User: Here are a nanobody and its target, a GCN5-related N-acetyltransferase from Nocardiopsis.

Target: MFVCQPLQRAHRTDSFSCGKEELDSWLRRSALHARANNTAATFVWCEEGSTEVAAYYSFTSMSLEREELPKTLARGSMHRIPAVLLARLALHTRYQGQGLGPVLLVDAFERALAGNQVFAVRFLVVDALDEDAHTFYEKHGFRGIPGSMRLYRKMSDIAKTLE

Starting nanobody: EVQLVESGGGVVQPGGSLRLSCAASGFNFRLSKMYWYRQAAGIERELIASILLGVPKTYVDSVKGRFTISRDNSENTMYLQMNSLRAEDTGLYYCASREYGPDDLLKASKKYWGQGTLVTVSS

In silico complex, binder last:
Amino acid sequence: MFVCQPLQRAHRTDSFSCGKEELDSWLRRSALHARANNTAATFVWCEEGSTEVAAYYSFTSMSLEREELPKTLARGSMHRIPAVLLARLALHTRYQGQGLGPVLLVDAFERALAGNQVFAVRFLVVDALDEDAHTFYEKHGFRGIPGSMRLYRKMSDIAKTLE
Amino acid sequence: EVQLVESGGGVVQPGGSLRLSCAASGFNFRLSKMYWYRQAAGIERELIASILLGVPKTYVDSVKGRFTISRDNSENTMYLQMNSLRAEDTGLYYCASREYGPDDLLKASKKYWGQGTLVTVSS
């Protein structure tokens, strides 16, 4: 049984491996500093009774430019549209291939919706590291922005999915 | 075939407690979000609690602090501990589930429902 908590100093990250060095290194070297400096909010999965990180995701605030969106979604919007970036989403290789990726994403969605009661943002945004990640997010309802690895999804649509 | 079977309903006095169980089979329980709904006579079903992994996600305001949702993946069973029961808690209690898999989450598989277990709170 996994529990999800904000990242704390007591969590063990030194053996975390998801198969992408950039994600592994960021958790080990940067995540606590980012949390302390309020530049990213990181949440981790651990099995009950363990401090060893099994999965993590992180959020930071951002804004989209109106020009990045289809005109139908941008109409009536400010020039810079409030959004939250799901900056990283990673699952330890030990837990991969078990259908847990979509569950981790749902957990991140619910976390983002809870935060939206305080911060009014229209979009959840991801930056895919590679084509496999891009395919994963598209499969789960994100739309790609032409010419980039960035994808977005309306917070209102996420809320409907989870009801 | 997906099956959700509720049990533990019954008659209890105001201020009493009951523990409901929902035994699940026919899907991957570990990968699912689980729900409790209740339906009072003449009223639409109301979501009262939900849980994903080991974390409660929802409680309707009228049950906060009195009801606790939990799950046991080794037994494929979800629970609802109901304390400080009131007459307005009377109704048919339904278990529901939604399995999250490799497919599109926007088009998540349909919600599966149990048959319900009756809870009556009366003097």
């Amino acid at each position: 049984m996994f529990v999800c908590q904000p990242l704390q100093r007591a969590h063990r990250t030194d053996s975390f491996s998801c198969g992408k060095e950039e994600l592994d290194s960021w958790l080990r070297r940067s995540a606590l500093h980012a949390r302390a400096n309020n530049t990213a909010a990181t949440f981790v999965w651990c099995e009950e009774g363990s401090t060893e990180v099994a999965a993590y995701y992180s959020f930071t605030s951002m804004s989209l430019e109106r020009e990045e969106l289809p005109k139908t979604l941008a109409r009536g919007s400010m020039h810079r549209i409030p959004a939250v970036l799901l900056a990283r989403l990673a699952l330890h290789t030990r837990y991969q291939g078990q259908g847990l990726g979509p569950v981790l994403l749902v957990d991140a969605f619910e976390r983002a919706l809870a935060g939206n009661q305080v911060f009014a943002v229209r979009f959840l945004v991801v930056d895919a590291l590679d084509e496999d990640a891009h395919t994963f997010y598209e499969k789960h309802g994100f739309r790609g922005i032409p010419g980039s690895m960035r994808l977005y999804r309306k917070m209102s649509d996420i809320a409907k999915t989870l009801e | 075939e997906v099956q959700l079977v509720e049990s533990g309903g019954g008659v209890v006095q105001p201020g009493g407690s009951l523990r409901l169980s929902c035994a699940a089979s026919g899907f991957n329980f570990r990968l699912s979000k689980m729900y409790w709904y209740r339906q009072a006579a003449g009223i639409e079903r109301e979501l009262i609690a939900s849980i994903l992994l080991g974390v409660p996600k929802t409680y309707v305001d009228s049950v906060k602090g009195r009801f606790t949702i939990s799950r046991d993946n080794s037994e494929n069973t979800m629970y609802l501990q109901m304390n400080s029961l009131r007459a307005e808690d009377t109704g048919l209690y339904y278990c529901a589930s939604r399995e999250y898999g490799p497919d599109d989450l926007l088009k998540a598989s349909k919600k599966y429902w149990g048959q319900g277990t009756l809870v009556t709170v009366s003097s």

How does the binder sit?

Reply: All structures and binding effects here are computed estimates that only experiments could confirm. Numbering runs sequentially along each chain, not by an antibody scheme.

The binder's Leu31, Leu52, Leu53 and Tyr100 cover a hydrophobic helix face around target Val103 and Val106, while its Lys33 and Lys57 form salt bridges nearby. CDR2 also meets the target's first strand, and CDR3 reaches target His140.

User: The first step changes binder leucine 105 to serine. What happens?

Reply: Leucine rests against target Pro102, Leu105, Val106 and His140. With serine the modelled interface improves, making this the parent sequence. Ser105 hydrogen-bonds to the backbone of target Lys139, and binder Leu106 moves onto target Leu105 and Val106. The loop seems to gain a polar anchor while keeping the hydrophobic patch covered.

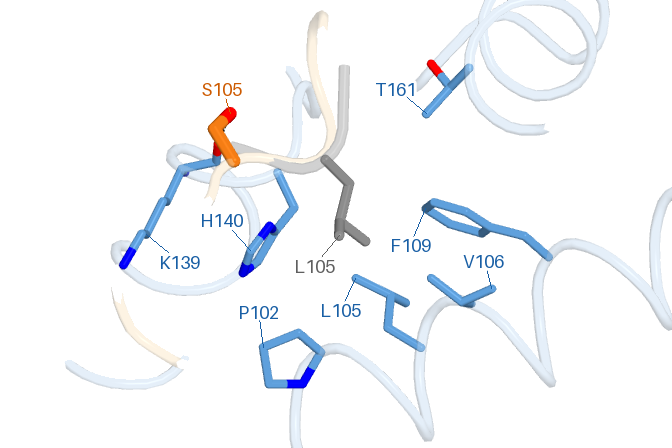
Leucine 105 (gray) to serine (orange), with target residues including Lys139 and His140 in blue. Dashes in these pictures mark polar contacts in a single prediction; the description keeps to bonds found in a majority of the models.

User: What about arginine 30 to tyrosine with leucine 53 to isoleucine?

Reply: Arg30 bonds to the backbone of target Gln98, and Leu53 touches target Phe2, Trp45 and Val103. The modelled interface deteriorates sharply. No reliable pose emerges, so neither substitution can be singled out.

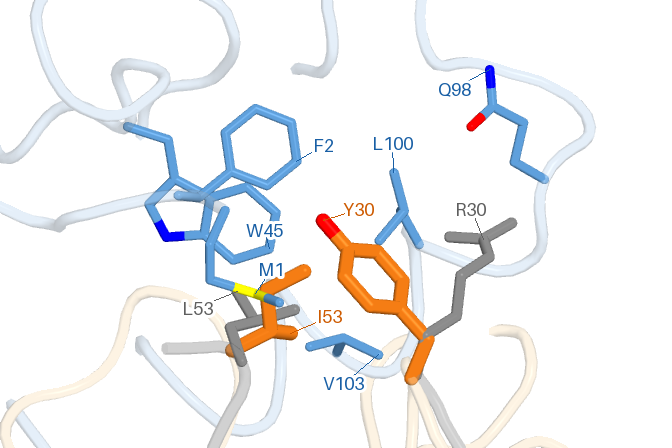
Arginine 30 to tyrosine and leucine 53 to isoleucine, overlaid on the parent's pose near target Trp45 and Gln98.

User: And leucine 52 to tyrosine with lysine 111 to arginine?

Reply: Leu52 covers target Val103 and Val106, while Lys111 bonds to the backbone of target Glu163. The pair is predicted to be strongly deleterious, leaving the binder's placement uncertain. Tyrosine may be too bulky against the helix, though arginine could contribute.

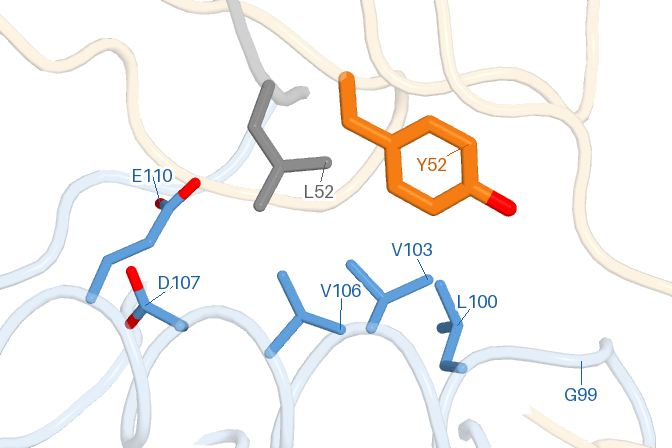
Leucine 52 to tyrosine, near target Val103, Val106 and Asp107.

User: Arginine 30 to serine with proline 102 to lysine?

Reply: Arg30 bonds to target Gln98; binder Pro102 touches target Gly99 and makes a backbone hydrogen bond to target Lys139. This step is predicted to be beneficial and becomes the parent sequence. Ser30 has no persistent contact and Lys102 only grazes target Pro102, but binder Asp103 gains a salt bridge with target Lys139. Removing proline may let the loop settle differently.

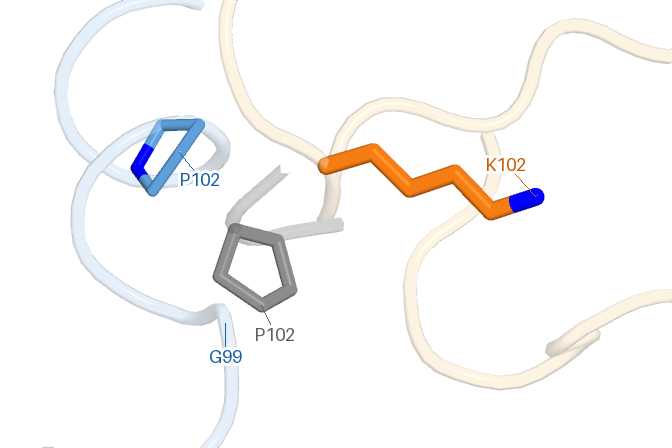
Binder proline 102 to lysine, beside target Gly99 and Pro102.

User: What if lysine 102 returns to proline?

Reply: That lysine only brushes target Pro102. On reversal the modelled interface deteriorates, so lysine stays. Proline recovers its contacts, but binder Asp103 and Lys57 lose their salt bridges to target Lys139 and Glu110, respectively. This isolates a benefit at position 102, probably an indirect one.

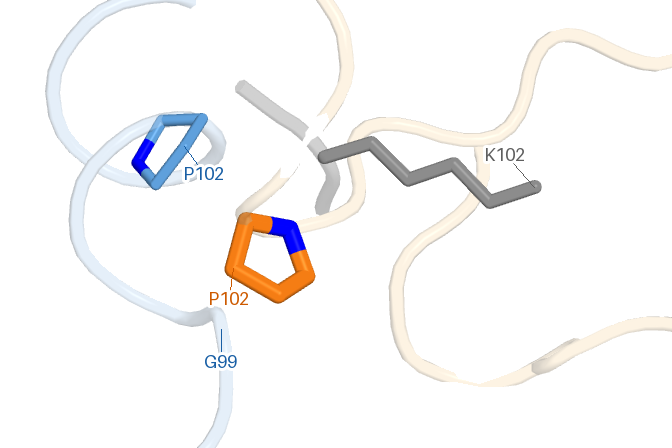
Binder lysine 102 to proline, beside target Gly99 and Pro102.

User: How about leucine 31 to asparagine with leucine 106 to isoleucine?

Reply: Leu31 touches target Gly99, Leu100 and Val103; Leu106 touches target Leu105, Val106, Phe109 and His140. The modelled interface improves, and both substitutions enter the parent sequence. Asn31 still meets target Val103 and bonds to the backbone of Gln98. Ile106 trades target Phe109 for Pro102 and adds a backbone hydrogen bond to His140. These bonds may outweigh losing binder Asp103's salt bridge, but the credit cannot be divided.

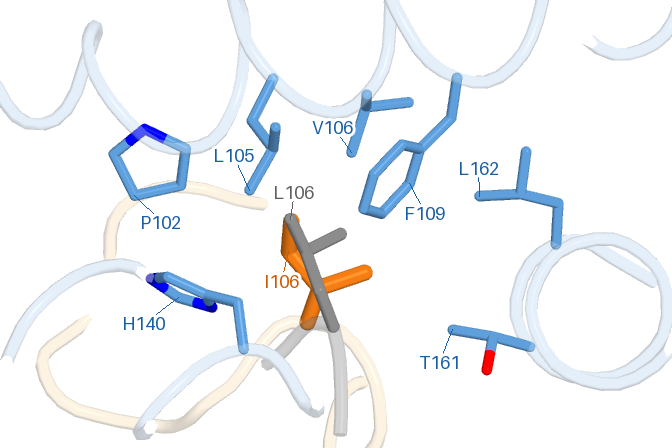
Leucine 106 to isoleucine, among target Pro102, Leu105, Val106 and His140.

User: Asparagine 31 to phenylalanine with isoleucine 106 to leucine?

Reply: Asn31 holds target Gln98 and Val103, and Ile106 lies between the target helix and His140. The combination is predicted to be deleterious. Phe31 contacts target Leu100 and Val103 without the Gln98 bond, and Leu106 loses target Pro102. Binder Gly54 also loses its backbone bond to target Phe2, so poorer hydrogen bonding may be responsible.

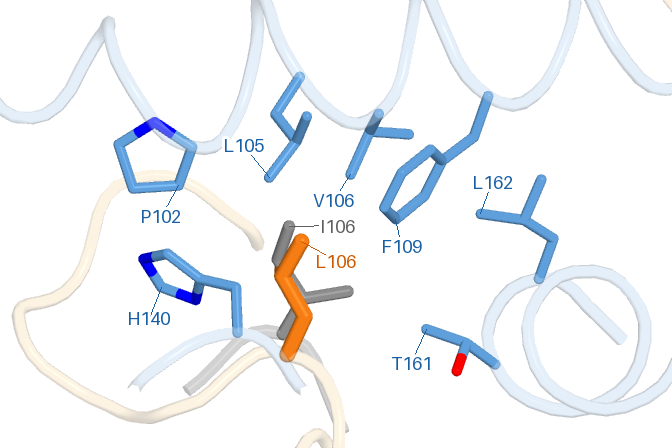
Isoleucine 106 to leucine, near target Pro102, Val106 and His140.

User: What does leucine 53 to phenylalanine do alone?

Reply: Leu53 nestles among target Phe2, Trp45 and Val103. The modelled interface deteriorates greatly. Phenylalanine reaches the same residues, but binder Gly54 loses its bond to target Phe2, and binder Leu52 leaves target Val106. The larger ring probably displaces CDR2.

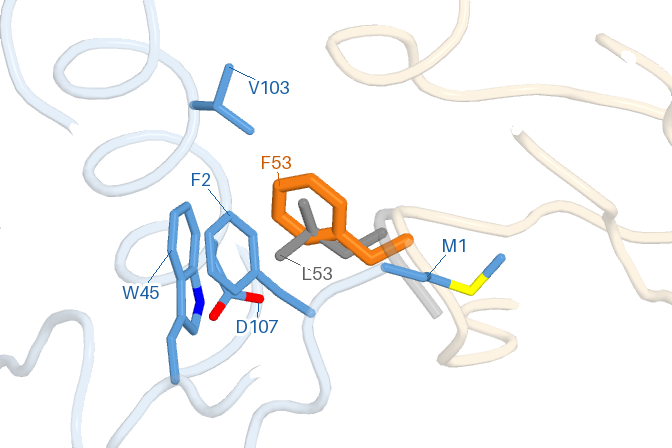
Leucine 53 to phenylalanine, among target Phe2, Trp45 and Val103.

User: Glycine 54 to glutamate with arginine 98 to asparagine?

Reply: Gly54 and Arg98 bond to the target backbone at Phe2 and Glu163, respectively. This step is predicted to be deleterious. Both bonds vanish: Glu54 touches target Met1 and approaches Glu48, while Asn98 merely skims target Thr161. Lost bonds and repulsion between the glutamates may outweigh contacts gained elsewhere.

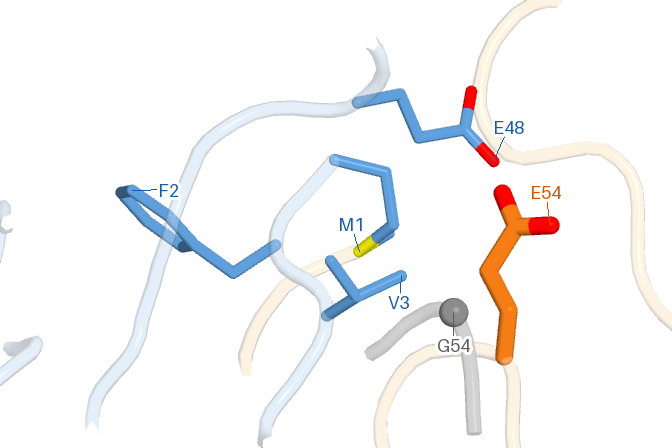
Glycine 54 to glutamate, near target Met1, Phe2 and Glu48.

User: Suppose glycine 101 and isoleucine 106 both change to tyrosine?

Reply: Gly101 lightly touches target Gly99 and Pro102, and Ile106 occupies the patch beside target His140. The modelled interface deteriorates severely. There is no dependable pose to interpret, though the rings might crowd CDR3.

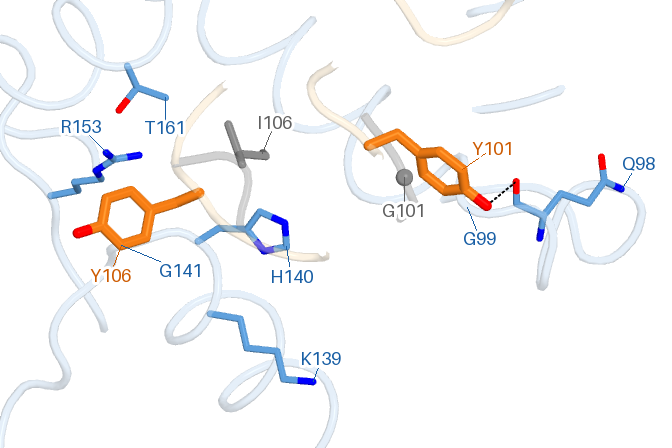
Glycine 101 and isoleucine 106 to tyrosine, with target Gly99, His140 and Arg153.

User: Leucine 53 to phenylalanine with isoleucine 106 to leucine?

Reply: Leu53 sits by target Trp45, and Ile106 bonds to target His140. Together the substitutions are predicted to be highly deleterious. Leu106 bonds to target Thr161 instead, and binder Leu52 again loses target Val106. Phenylalanine was very costly alone, so it could explain the result.

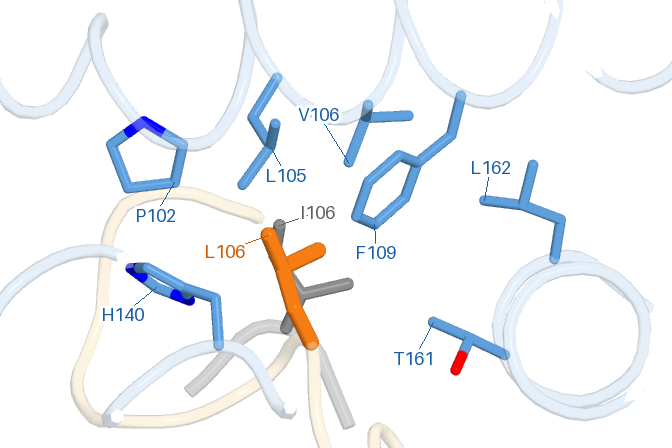
Isoleucine 106 to leucine, near target His140 and Thr161.

User: And both leucine 53 and glycine 54 to arginine?

Reply: Leu53 contacts target Phe2, Trp45 and Val103, while Gly54 pairs with the Phe2 backbone. The modelled interface deteriorates drastically, and no trustworthy pose remains. Long, charged side chains probably suit this snug hydrophobic site poorly.

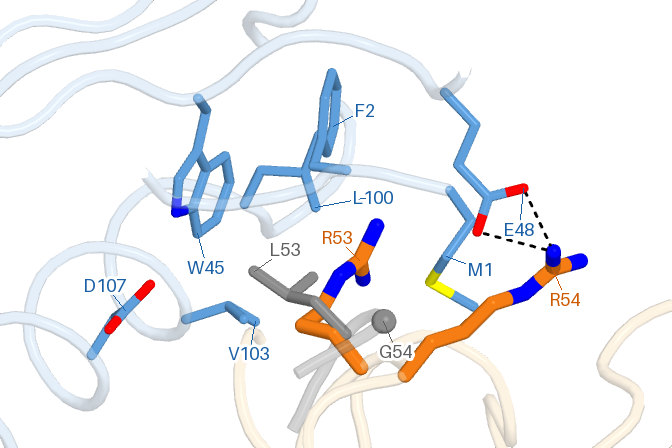
Leucine 53 and glycine 54 to arginine, near target Phe2, Trp45 and Glu48.

User: Aspartate 103 to tryptophan with serine 105 to glutamine?

Reply: Both now engage target Lys139, Asp103 through a backbone hydrogen bond and Ser105 by packing. The step is predicted to be strongly deleterious. Gln105 keeps its contact, but Trp103 loses the bond and only grazes target His140, while binder Ile106 leaves target Pro102. Added bulk may shift the loop.

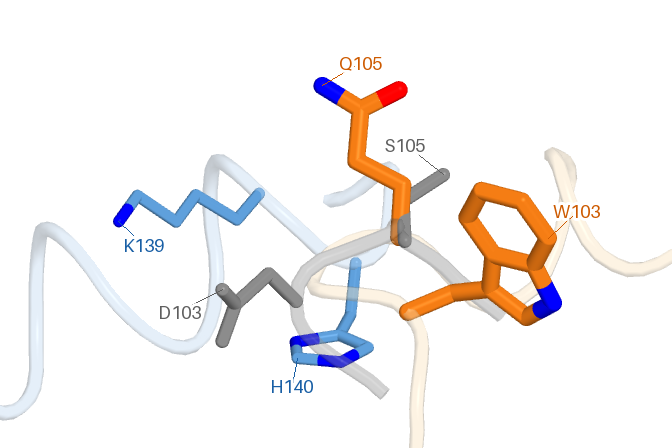
Aspartate 103 to tryptophan and serine 105 to glutamine, beside target Lys139 and His140.

User: What about glycine 101 to glutamine with serine 105 to tyrosine?

Reply: Gly101 skims target Gly99 and Pro102, and Ser105 rests on target Lys139. The modelled interface deteriorates steeply. The binder cannot be placed reliably, so contacts offer no explanation.

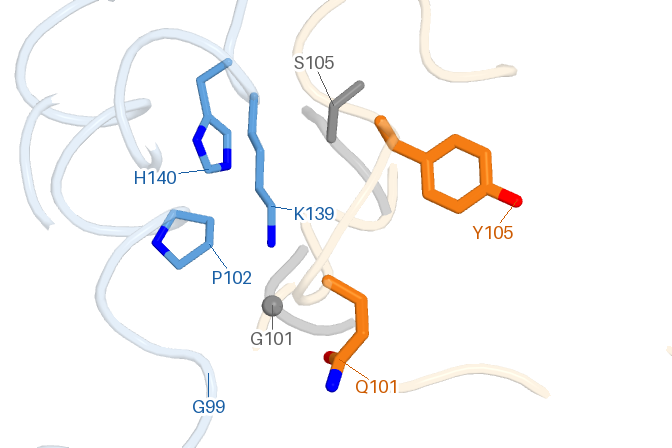
Glycine 101 to glutamine and serine 105 to tyrosine, near target Gly99 and Lys139.

User: Glycine 101 to arginine with serine 105 to leucine?

Reply: Again, glycine lies by target Gly99 and Pro102, and serine by Lys139. This pair is predicted to be severely deleterious. Both new residues make only glancing contact, and binder Asp103 and Ile106 lose their backbone bonds to target Lys139 and His140. The loop may need a small residue at one or both positions.

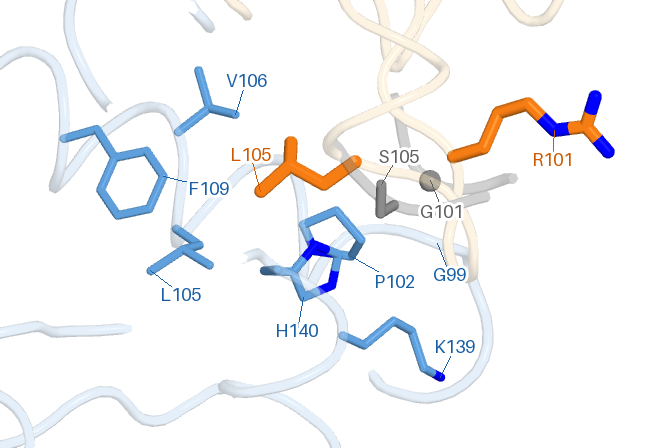
Glycine 101 to arginine and serine 105 to leucine, near target Pro102, Lys139 and His140.

User: Leucine 52 to tyrosine with isoleucine 106 to threonine?

Reply: Leu52 now touches target Val106 and Asp107; Ile106 touches target Pro102, Leu105, Val106 and His140. The modelled interface deteriorates greatly, with no credible pose. Tyrosine may crowd the helix, or threonine may supply too little hydrophobic surface.

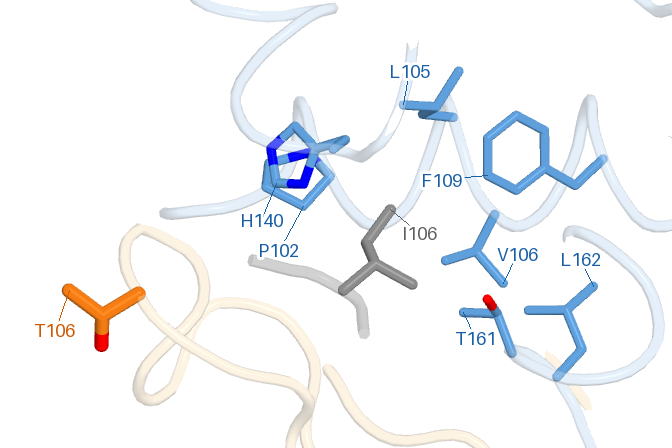
Isoleucine 106 to threonine, overlaid on the parent's pose near target Leu105, Val106 and His140.

User: Which design comes out best?

Reply: The one carrying Ser30, Asn31, Lys102, Ser105 and Ile106. Its interface is confidently modelled and predicted to be far better than the starting one.

Final nanobody: EVQLVESGGGVVQPGGSLRLSCAASGFNFSNSKMYWYRQAAGIERELIASILLGVPKTYVDSVKGRFTISRDNSENTMYLQMNSLRAEDTGLYYCASREYGKDDSIKASKKYWGQGTLVTVSS

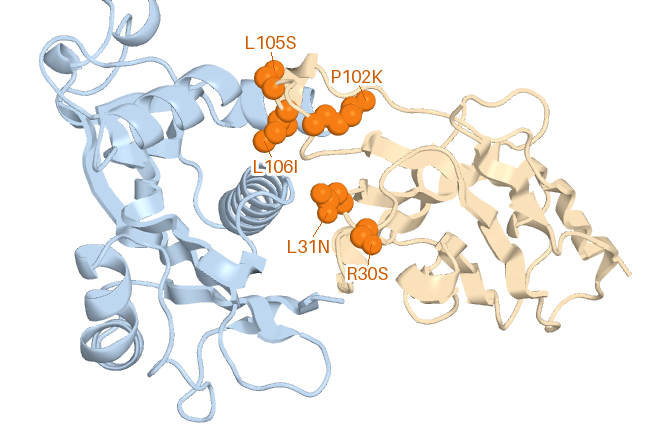
The final complex, with the target pale blue, the binder pale orange and the substituted side chains as orange spheres.

User: What does this target want from a binder?

Reply: The predictions favor medium-sized aliphatic side chains on its hydrophobic patches: Leu52 on target Val106, Leu53 among target Phe2, Trp45 and Val103, and Ile106 between the target helix and His140. Binder Tyr100 adds packing, while Lys33 and Lys57 complement target Glu110 and Asp107.

They also favor hydrogen bonds involving backbone around that core, from binder Asn31, Gly54, Arg98, Asp103 and Ile106 to target Gln98, Phe2, Glu163, Lys139 and His140, respectively. CDR3 fares better with small, polar serine than leucine at 105, and with lysine than proline at 102.

They disfavor phenylalanine at binder position 53 most clearly. Tyrosine at 52, charge at 54, bulk at 101 or 103, and tyrosine or threonine at 106 also look worth avoiding, though each appears only alongside another substitution.